Interface changes in a nanobody against a DUF427 protein

The target was a bacterial DUF427 domain-containing protein: MKAIWNGVVIAQSDDIVVVEGNHYFPESSLNRDYVTFSNHHTMSALKGQASYYSLLVNGEMNTDAAWYYPDPKPEAEEIKGRVAFWKGVKIEP

The starting nanobody, numbered sequentially along its chain, was: QLQLVESGGGLVQAGGSMRLSCAASRNIRFTTVGWHRQAPGKQRELVAKIFRGVTSYADSVKGRFTISRDNTKNTVYLQMNSLKVEDTAVYYCAAIISGSPRDYWGQGTQVTVSS

Predicted starting complex, target first:
């Protein structure tokens, strides 16, 4: 499974957890050359506090395009630390 | 934005039944929808959730409550049977759409169970 944005593979892994139709990649599968820090947080009553990464590819920023739960609620433990994508990031086999 | 509108709440006697509806402003085929409740002075708690026909329930409502979905109406239902006074709460519909990290919440509907 691949996460692709702006012509590059951001993450690739066979070890995917699918929850609520979202593909959660292992954090170790991220290509850190394209990932930047974000201090954005949101609260999910269902999963806990989400943290974010931004993507930077060929000088283009995709702000907060990846999310993860570093300390999720117990019912979401299986996705702890895994990274999901939105904002035009494509998920392909 | 996805909007959720709950309906069907009201006053009911203990032992009675009530059906709540959560109408969505757009297609919810790839959306997890949950019912939560908040009784006075208590924290909001998950009651039931559904994703594509897979359901789960809080222990306190198992066997009494049934969650279901009508894809043609973009609506999720909570059938509440054998109601108890402790089921009295504001009931909220919440949703998570595939491709979004955010929860979407309705305004809530009051359910009051009298003895």
């Amino acid at each position: 499974m691949k996460a692709i944005w702006n012509g590059v593979v951001i993450a690739q892994s066979d070890d995917i957890v699918v929850v609520e139709g979202n593909h959660y990649f292992p954090e170790s599968s991220l290509n850190r050359d394209y990932v930047t820090f974000s201090n954005h947080h949101t609260m999910s009553a269902l999963k806990g506090q989400a943290s974010y990464y931004s993507l930077l590819v060929n000088g283009e920023m995709n702000t907060d395009a990846a999310w993860y739960y570093p300390d999720p609620k117990p019912e979401a433990e299986e996705i702890k630390g895994r990274v999901a994508f939105w904002k035009g990031v494509k998920i392909e086999p | 934005q996805l909007q959720l509108v709950e309906s069907g709440g009201g006053l009911v006697q203990a032992g009675g039944s009530m059906r709540l509806s959560c109408a969505a402003s757009r297609n919810i085929r790839f959306t997890t929808v949950g019912w939560h409740r908040q009784a006075p002075g208590k924290q909001r708690e998950l009651v039931a959730k559904i994703f594509r026909g897979v359901t789960s329930y809080a222990d306190s409502v198992k066997g009494r409550f049934t969650i279901s979905r009508d894809n043609t109406k973009n609506t999720v239902y909570l059938q509440m049977n054998s109601l108890k006074v402790e089921d009295t709460a504001v009931y909220y519909c919440a949703a998570i759409i595939s491709g979004s990290p955010r929860d979407y919440w309705g305004q809530g509907t009051q359910v009051t169970v009298s003895s």

All structures and effects were computed rather than measured, with each effect judged by comparing predicted interfaces.

Variant 1. The pair F51S and S98Y was predicted to be deleterious relative to the starting design, which remained the incumbent. The binder's Phe51, in CDR2, had rested against target Glu20, while Ser98, in CDR3, had hydrogen-bonded to the Glu20 backbone and touched target Gly21. The variant could not be placed reliably on the target. Lost aromatic packing or crowding by tyrosine could have been responsible.

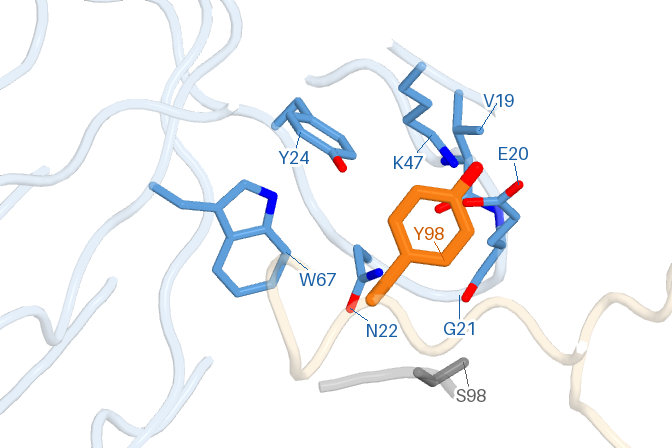
S98Y near target Glu20, Gly21 and Asn22, overlaid on the earlier pose, with the old side chain gray, the new one orange and target residues blue. Throughout, dashed lines are the polar contacts of just the one model drawn; only those that persist from model to model count as bonds in the text.

Variant 2. On its own, S98R was predicted to be strongly deleterious. Where serine had fitted against the target's Glu20 and Gly21, arginine gave no dependable binding geometry. A positive charge might seem attractive near a glutamate, but this position faced the backbone and probably had little room for a long side chain.

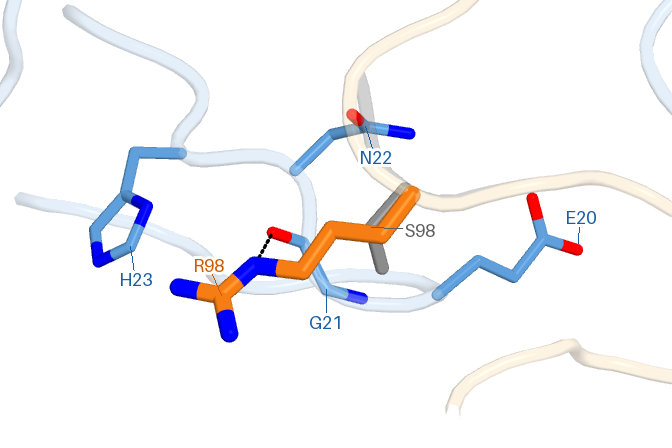
S98R beside target Glu20, Gly21, Asn22 and His23.

Variant 3. Two CDR3 changes, S100T and D103T, were together predicted to be highly deleterious. The binder's Ser100 had only grazed target Asn22, Trp67 and Trp86, whereas Asp103 had hydrogen-bonded to target Ser44 and the backbone of Ala45 and Leu46. No trustworthy complex emerged. Asp103 had more to lose, although this pair could not separate the two effects.

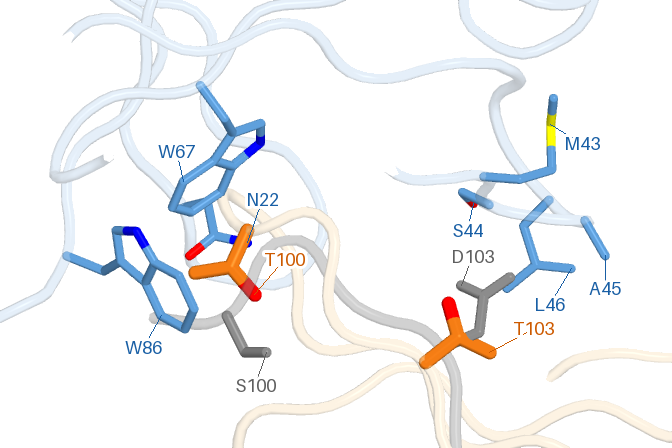
S100T and D103T overlaid on the earlier pose, with target Ser44, Ala45, Trp67 and Trp86.

Variant 4. D103T alone was also predicted to be strongly deleterious, and the nanobody's placement again became uncertain. Aspartate's carboxylate can accept several hydrogen bonds from hydroxyl and backbone amide groups, which suited the target stretch from Ser44 to Leu46. A neutral, branched threonine presumably could not reproduce that arrangement.

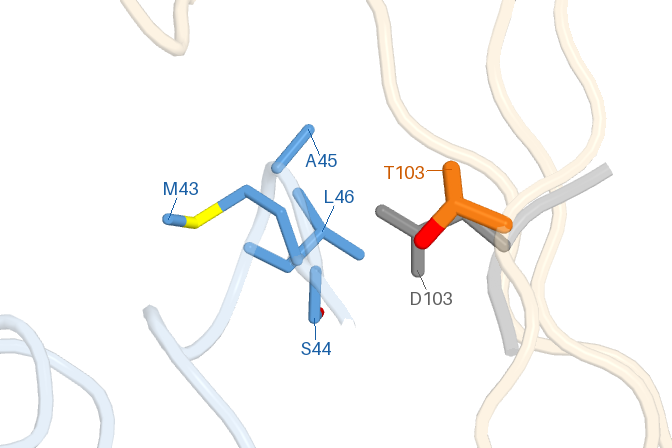
D103T beside target Met43, Ser44, Ala45 and Leu46.

Variant 5. I96K, in CDR3, was predicted to be beneficial, and this variant became the incumbent. Isoleucine had lain against target Glu20 and Leu46; lysine kept both contacts and also reached target Lys47. Nearby, binder Thr32 traded packing on Glu20 for a backbone hydrogen bond, and framework His36 met target Ala45. Lysine's long hydrocarbon stem may have preserved the packing while its charge complemented Glu20, although no salt bridge was modelled.

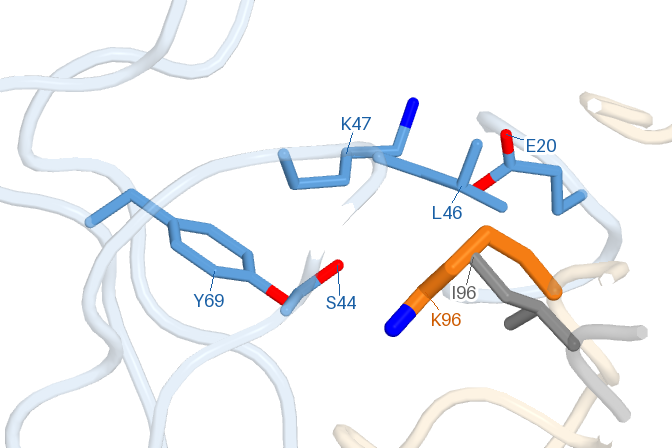
I96K among target Glu20, Leu46 and Lys47.

Variant 6. Combining F30L in CDR1 with A94M in CDR3 was predicted to be strongly beneficial, and both were carried forward. Binder position 30 stayed at the fringe, near target Glu20. Ala94 had scarcely reached target Leu46, but methionine settled against it, as did the binder's own framework Leu46. Binder Arg102 also gained contact with target Trp86, while Thr32 and Lys49 each lost a hydrogen bond. Better burial of the target's leucine was a plausible explanation, though this variant could not apportion the credit.

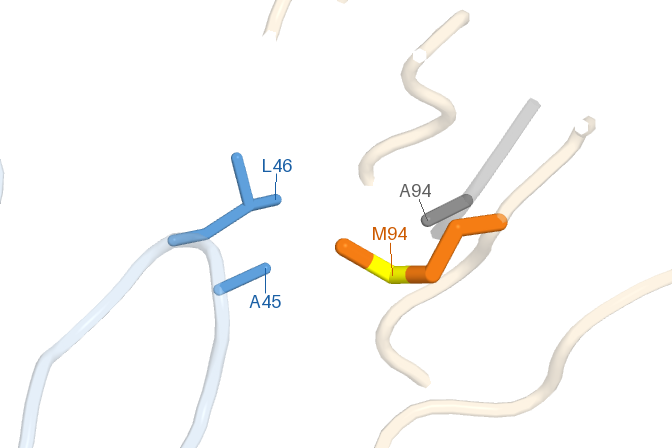
A94M next to target Ala45 and Leu46.

Variant 7. For S98T with R102L, both in CDR3, the predicted effect was beneficial, and the pair joined the incumbent. Thr98 kept serine's main-chain hydrogen bond with target Glu20 and its contact with Gly21, while the side-chain bond moved from the backbone of Gly21 to that of Glu20. Leu102 retained arginine's contact with target Trp86 and added Thr42. Either the repositioned hydroxyl or the broader nonpolar contact could have helped.

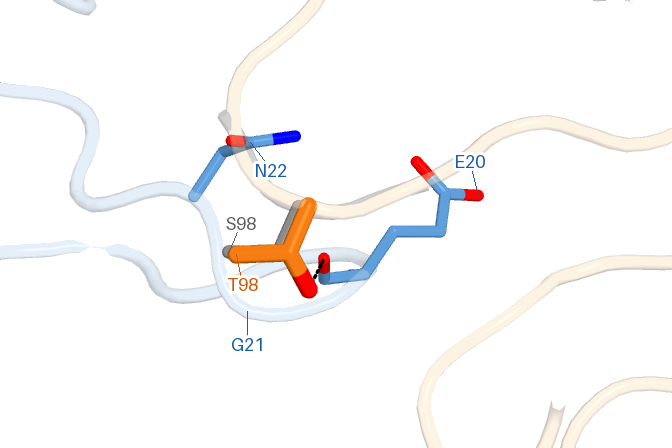
S98T alongside target Glu20, Gly21 and Asn22.

Variant 8. T31I in CDR1 and K49Q in CDR2 were jointly predicted to be severely deleterious. Binder Thr31 had brushed target Glu20, whereas isoleucine found no consistent partner. Lys49 had formed a salt bridge with target Glu75, but neutral glutamine merely skimmed target Leu46. Binder Thr32 also lost its hydrogen bond to Glu20 and its packing, so the damage may have spread beyond the changed residues.

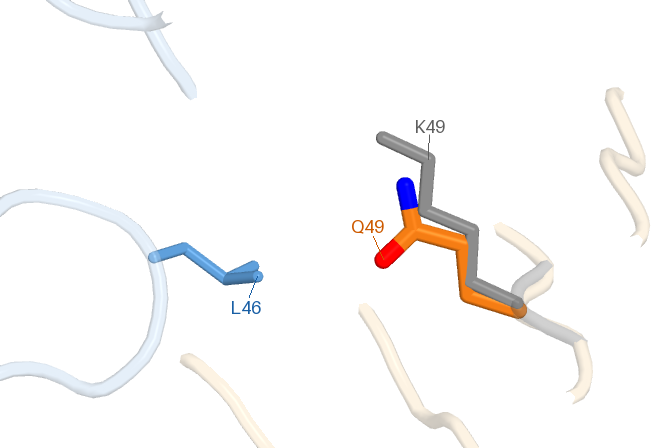
K49Q near target Leu46, with the old binder superimposed on the new pose.

Variant 9. A deleterious effect was predicted for T32I in CDR1 together with F51I in CDR2. Ile32 still lay against target Glu20 and Leu46 but lacked the hydroxyl that had bonded to Glu20. Ile51 made only glancing contact where phenylalanine had packed. Backbone hydrogen bonds from binder Ile97 and Thr98 also disappeared, suggesting a looser fit along the target from Glu20 to Asn22.

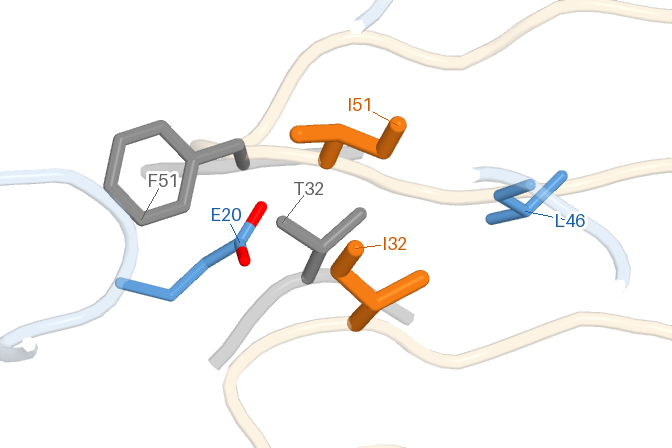
T32I and F51I with target Glu20 and Leu46.

Variant 10. S100F plus D103E, in CDR3, was predicted to be strongly deleterious. In the incumbent, Ser100 rested on target Trp86, and Asp103 hydrogen-bonded to target Ser44 and Ala45. The variant had no reliable docked arrangement. Glutamate kept the charge, but its extra carbon may have misplaced the carboxylate; alternatively, phenylalanine may have been too bulky beside Trp86.

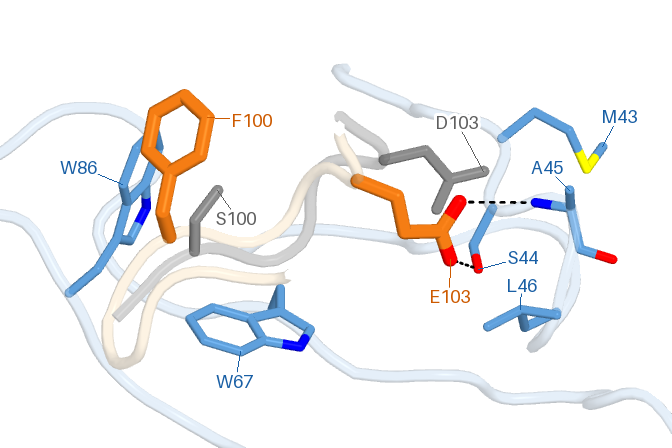
S100F and D103E with target Ser44, Ala45, Trp67 and Trp86.

Variant 11. With T31Q in CDR1 and P101K in CDR3, the prediction was highly deleterious. Binder Thr31 had been marginal at target Glu20, but Pro101 had nestled against target Tyr52, Trp67 and Trp86. The new complex was too uncertain to interpret. Proline both restrains a loop and presents a compact ring to aromatic faces, so its loss was a likely cause, though not one tested alone.

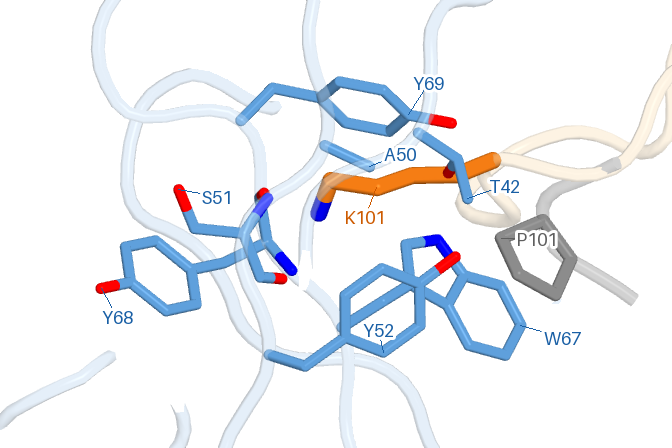
P101K overlaid on the earlier pose, near target Tyr52, Trp67 and Tyr69.

Variant 12. K49A in CDR2 and T98A in CDR3 were predicted to be deleterious as a pair. Ala49 touched target Leu46 but gave up the salt bridge to Glu75. Ala98 stayed against target Gly21 but lost both hydrogen bonds with Glu20. New packing by binder Phe51 on target Val19 and Leu46 apparently did not compensate. The penalty was smaller than in variant 8, suggesting that the broken salt bridge did not fully explain that earlier result.

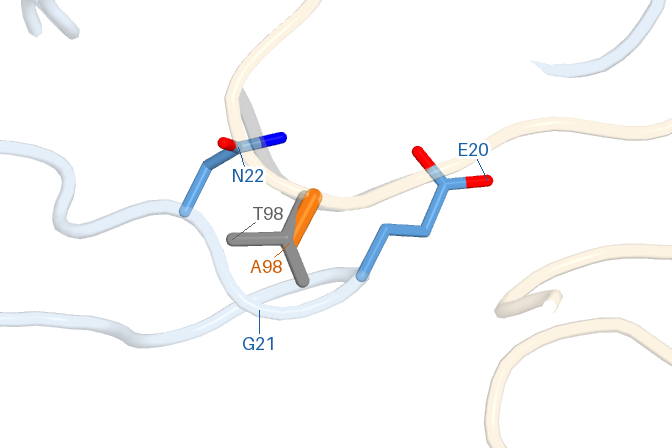
T98A beside target Glu20, Gly21 and Asn22.

Variant 13. The single change D103S was predicted to be severely deleterious. Aspartate's hydrogen bonds to target Ser44 and Ala45 gave way to a complex with no well-defined geometry. Serine is small and unbranched, so threonine's branching was unlikely to be the whole problem in variant 4. Both results pointed to a need for the carboxylate.

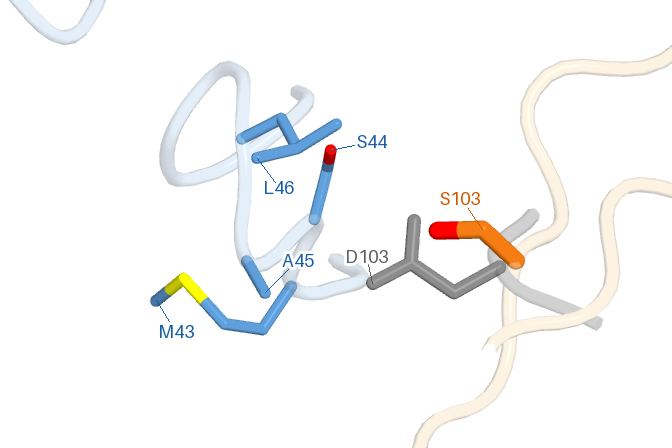
D103S facing target Met43, Ser44, Ala45 and Leu46.

Variant 14. The adjacent CDR3 changes S100V and P101G had a strongly deleterious predicted effect. The original pair had covered the target's Tyr52, Trp67 and Trp86, while the variant could not be positioned with confidence. Glycine offered no ring to pack and probably loosened the loop, although valine's branched side chain may have contributed too.

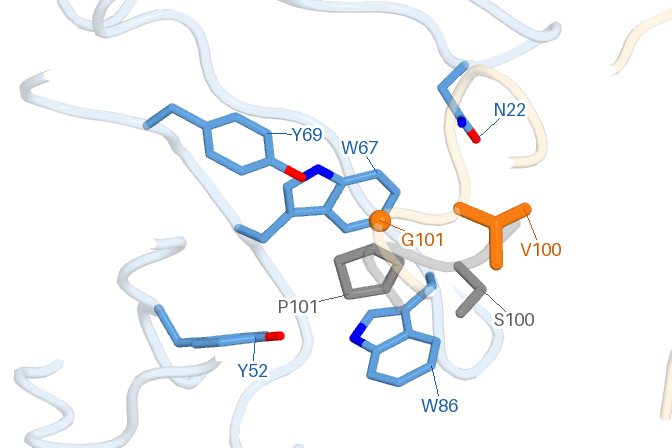
S100V and P101G overlaid on the earlier pose, with target Tyr52, Trp67 and Trp86.

Variant 15. T31K in CDR1, combined with K96T in CDR3, was predicted to be highly deleterious. Lys31 made no lasting contact where threonine had grazed target Glu20. Thr96 kept the Glu20 contact and added a hydrogen bond, but no longer reached target Lys47. Meanwhile, binder Ile97, Thr98 and Asp103 lost hydrogen bonds to target Asn22, Glu20 and Ser44, respectively. One new bond seemingly could not offset a poorer fit across the loop.

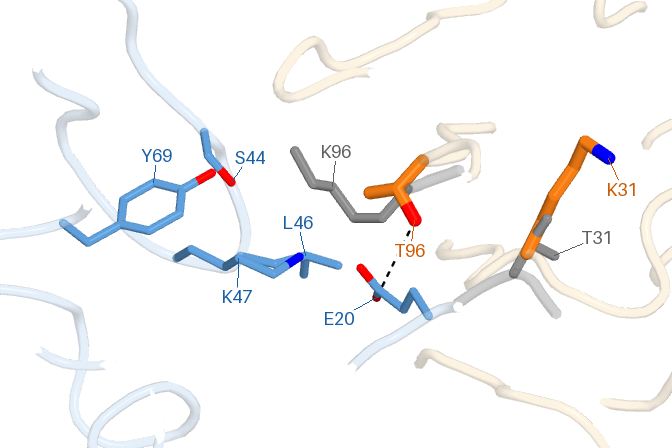
K96T and T31K with target Glu20, Ser44, Leu46 and Lys47.

Variant 16. M94A, which restored the starting alanine in CDR3, was predicted to be strongly deleterious. The short side chain hardly reached target Leu46, where methionine had packed. The binder's own Leu46 also lost contact with that residue, and Leu102 came away from target Trp86. Because binder Leu30 stayed in place, this variant isolated the value of Met94, which probably lay in covering the target's leucine.

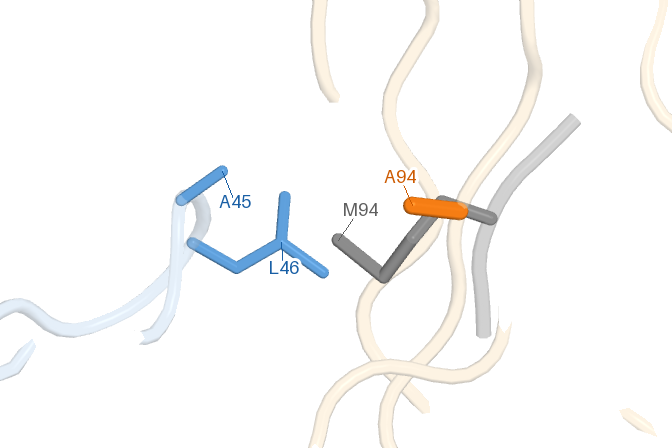
M94A next to target Ala45 and Leu46.

The best design overall was variant 7, carrying F30L, A94M, I96K, S98T and R102L. It ranked far above the start and had a confidently predicted interface.

Its sequence was: QLQLVESGGGLVQAGGSMRLSCAASRNIRLTTVGWHRQAPGKQRELVAKIFRGVTSYADSVKGRFTISRDNTKNTVYLQMNSLKVEDTAVYYCMAKITGSPLDYWGQGTQVTVSS

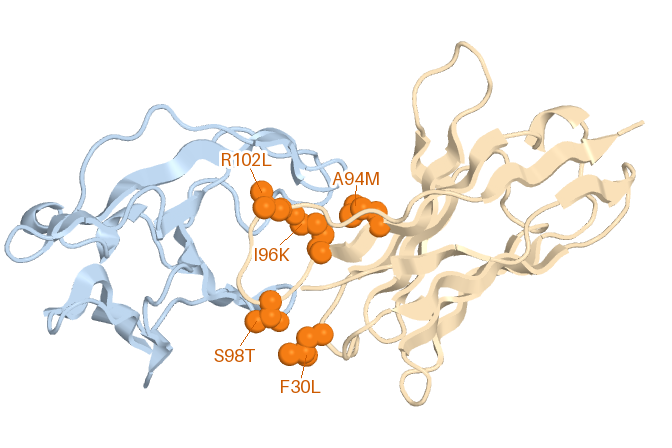
The whole final complex, with the target pale blue, the binder pale orange and side chains that differ from the start as orange spheres.

Against this target, the predictions favored an interface carried mainly by CDR3. Single changes gave the clearest support to three binder residues: Asp103, offering a carboxylate to target Ser44 and Ala45; Met94, laying a long nonpolar side chain on target Leu46; and Lys96, spanning target Glu20 and Lys47. Position 98 suited a small hydroxyl-bearing residue against the backbone of target Glu20 and Gly21.

Paired changes gave more tentative support to a small Ser100, a rigid Pro101 and a nonpolar Leu102 around the target's aromatic patch. Outside CDR3, they favored keeping Thr32 and Phe51 at target Glu20, and Lys49 opposite target Glu75. The predictions argued against bulky residues at binder position 98, against exchanging Asp103 for serine or threonine, and against shrinking Met94 to alanine. Replacing Pro101 or Thr31 also looked risky, although neither was changed alone.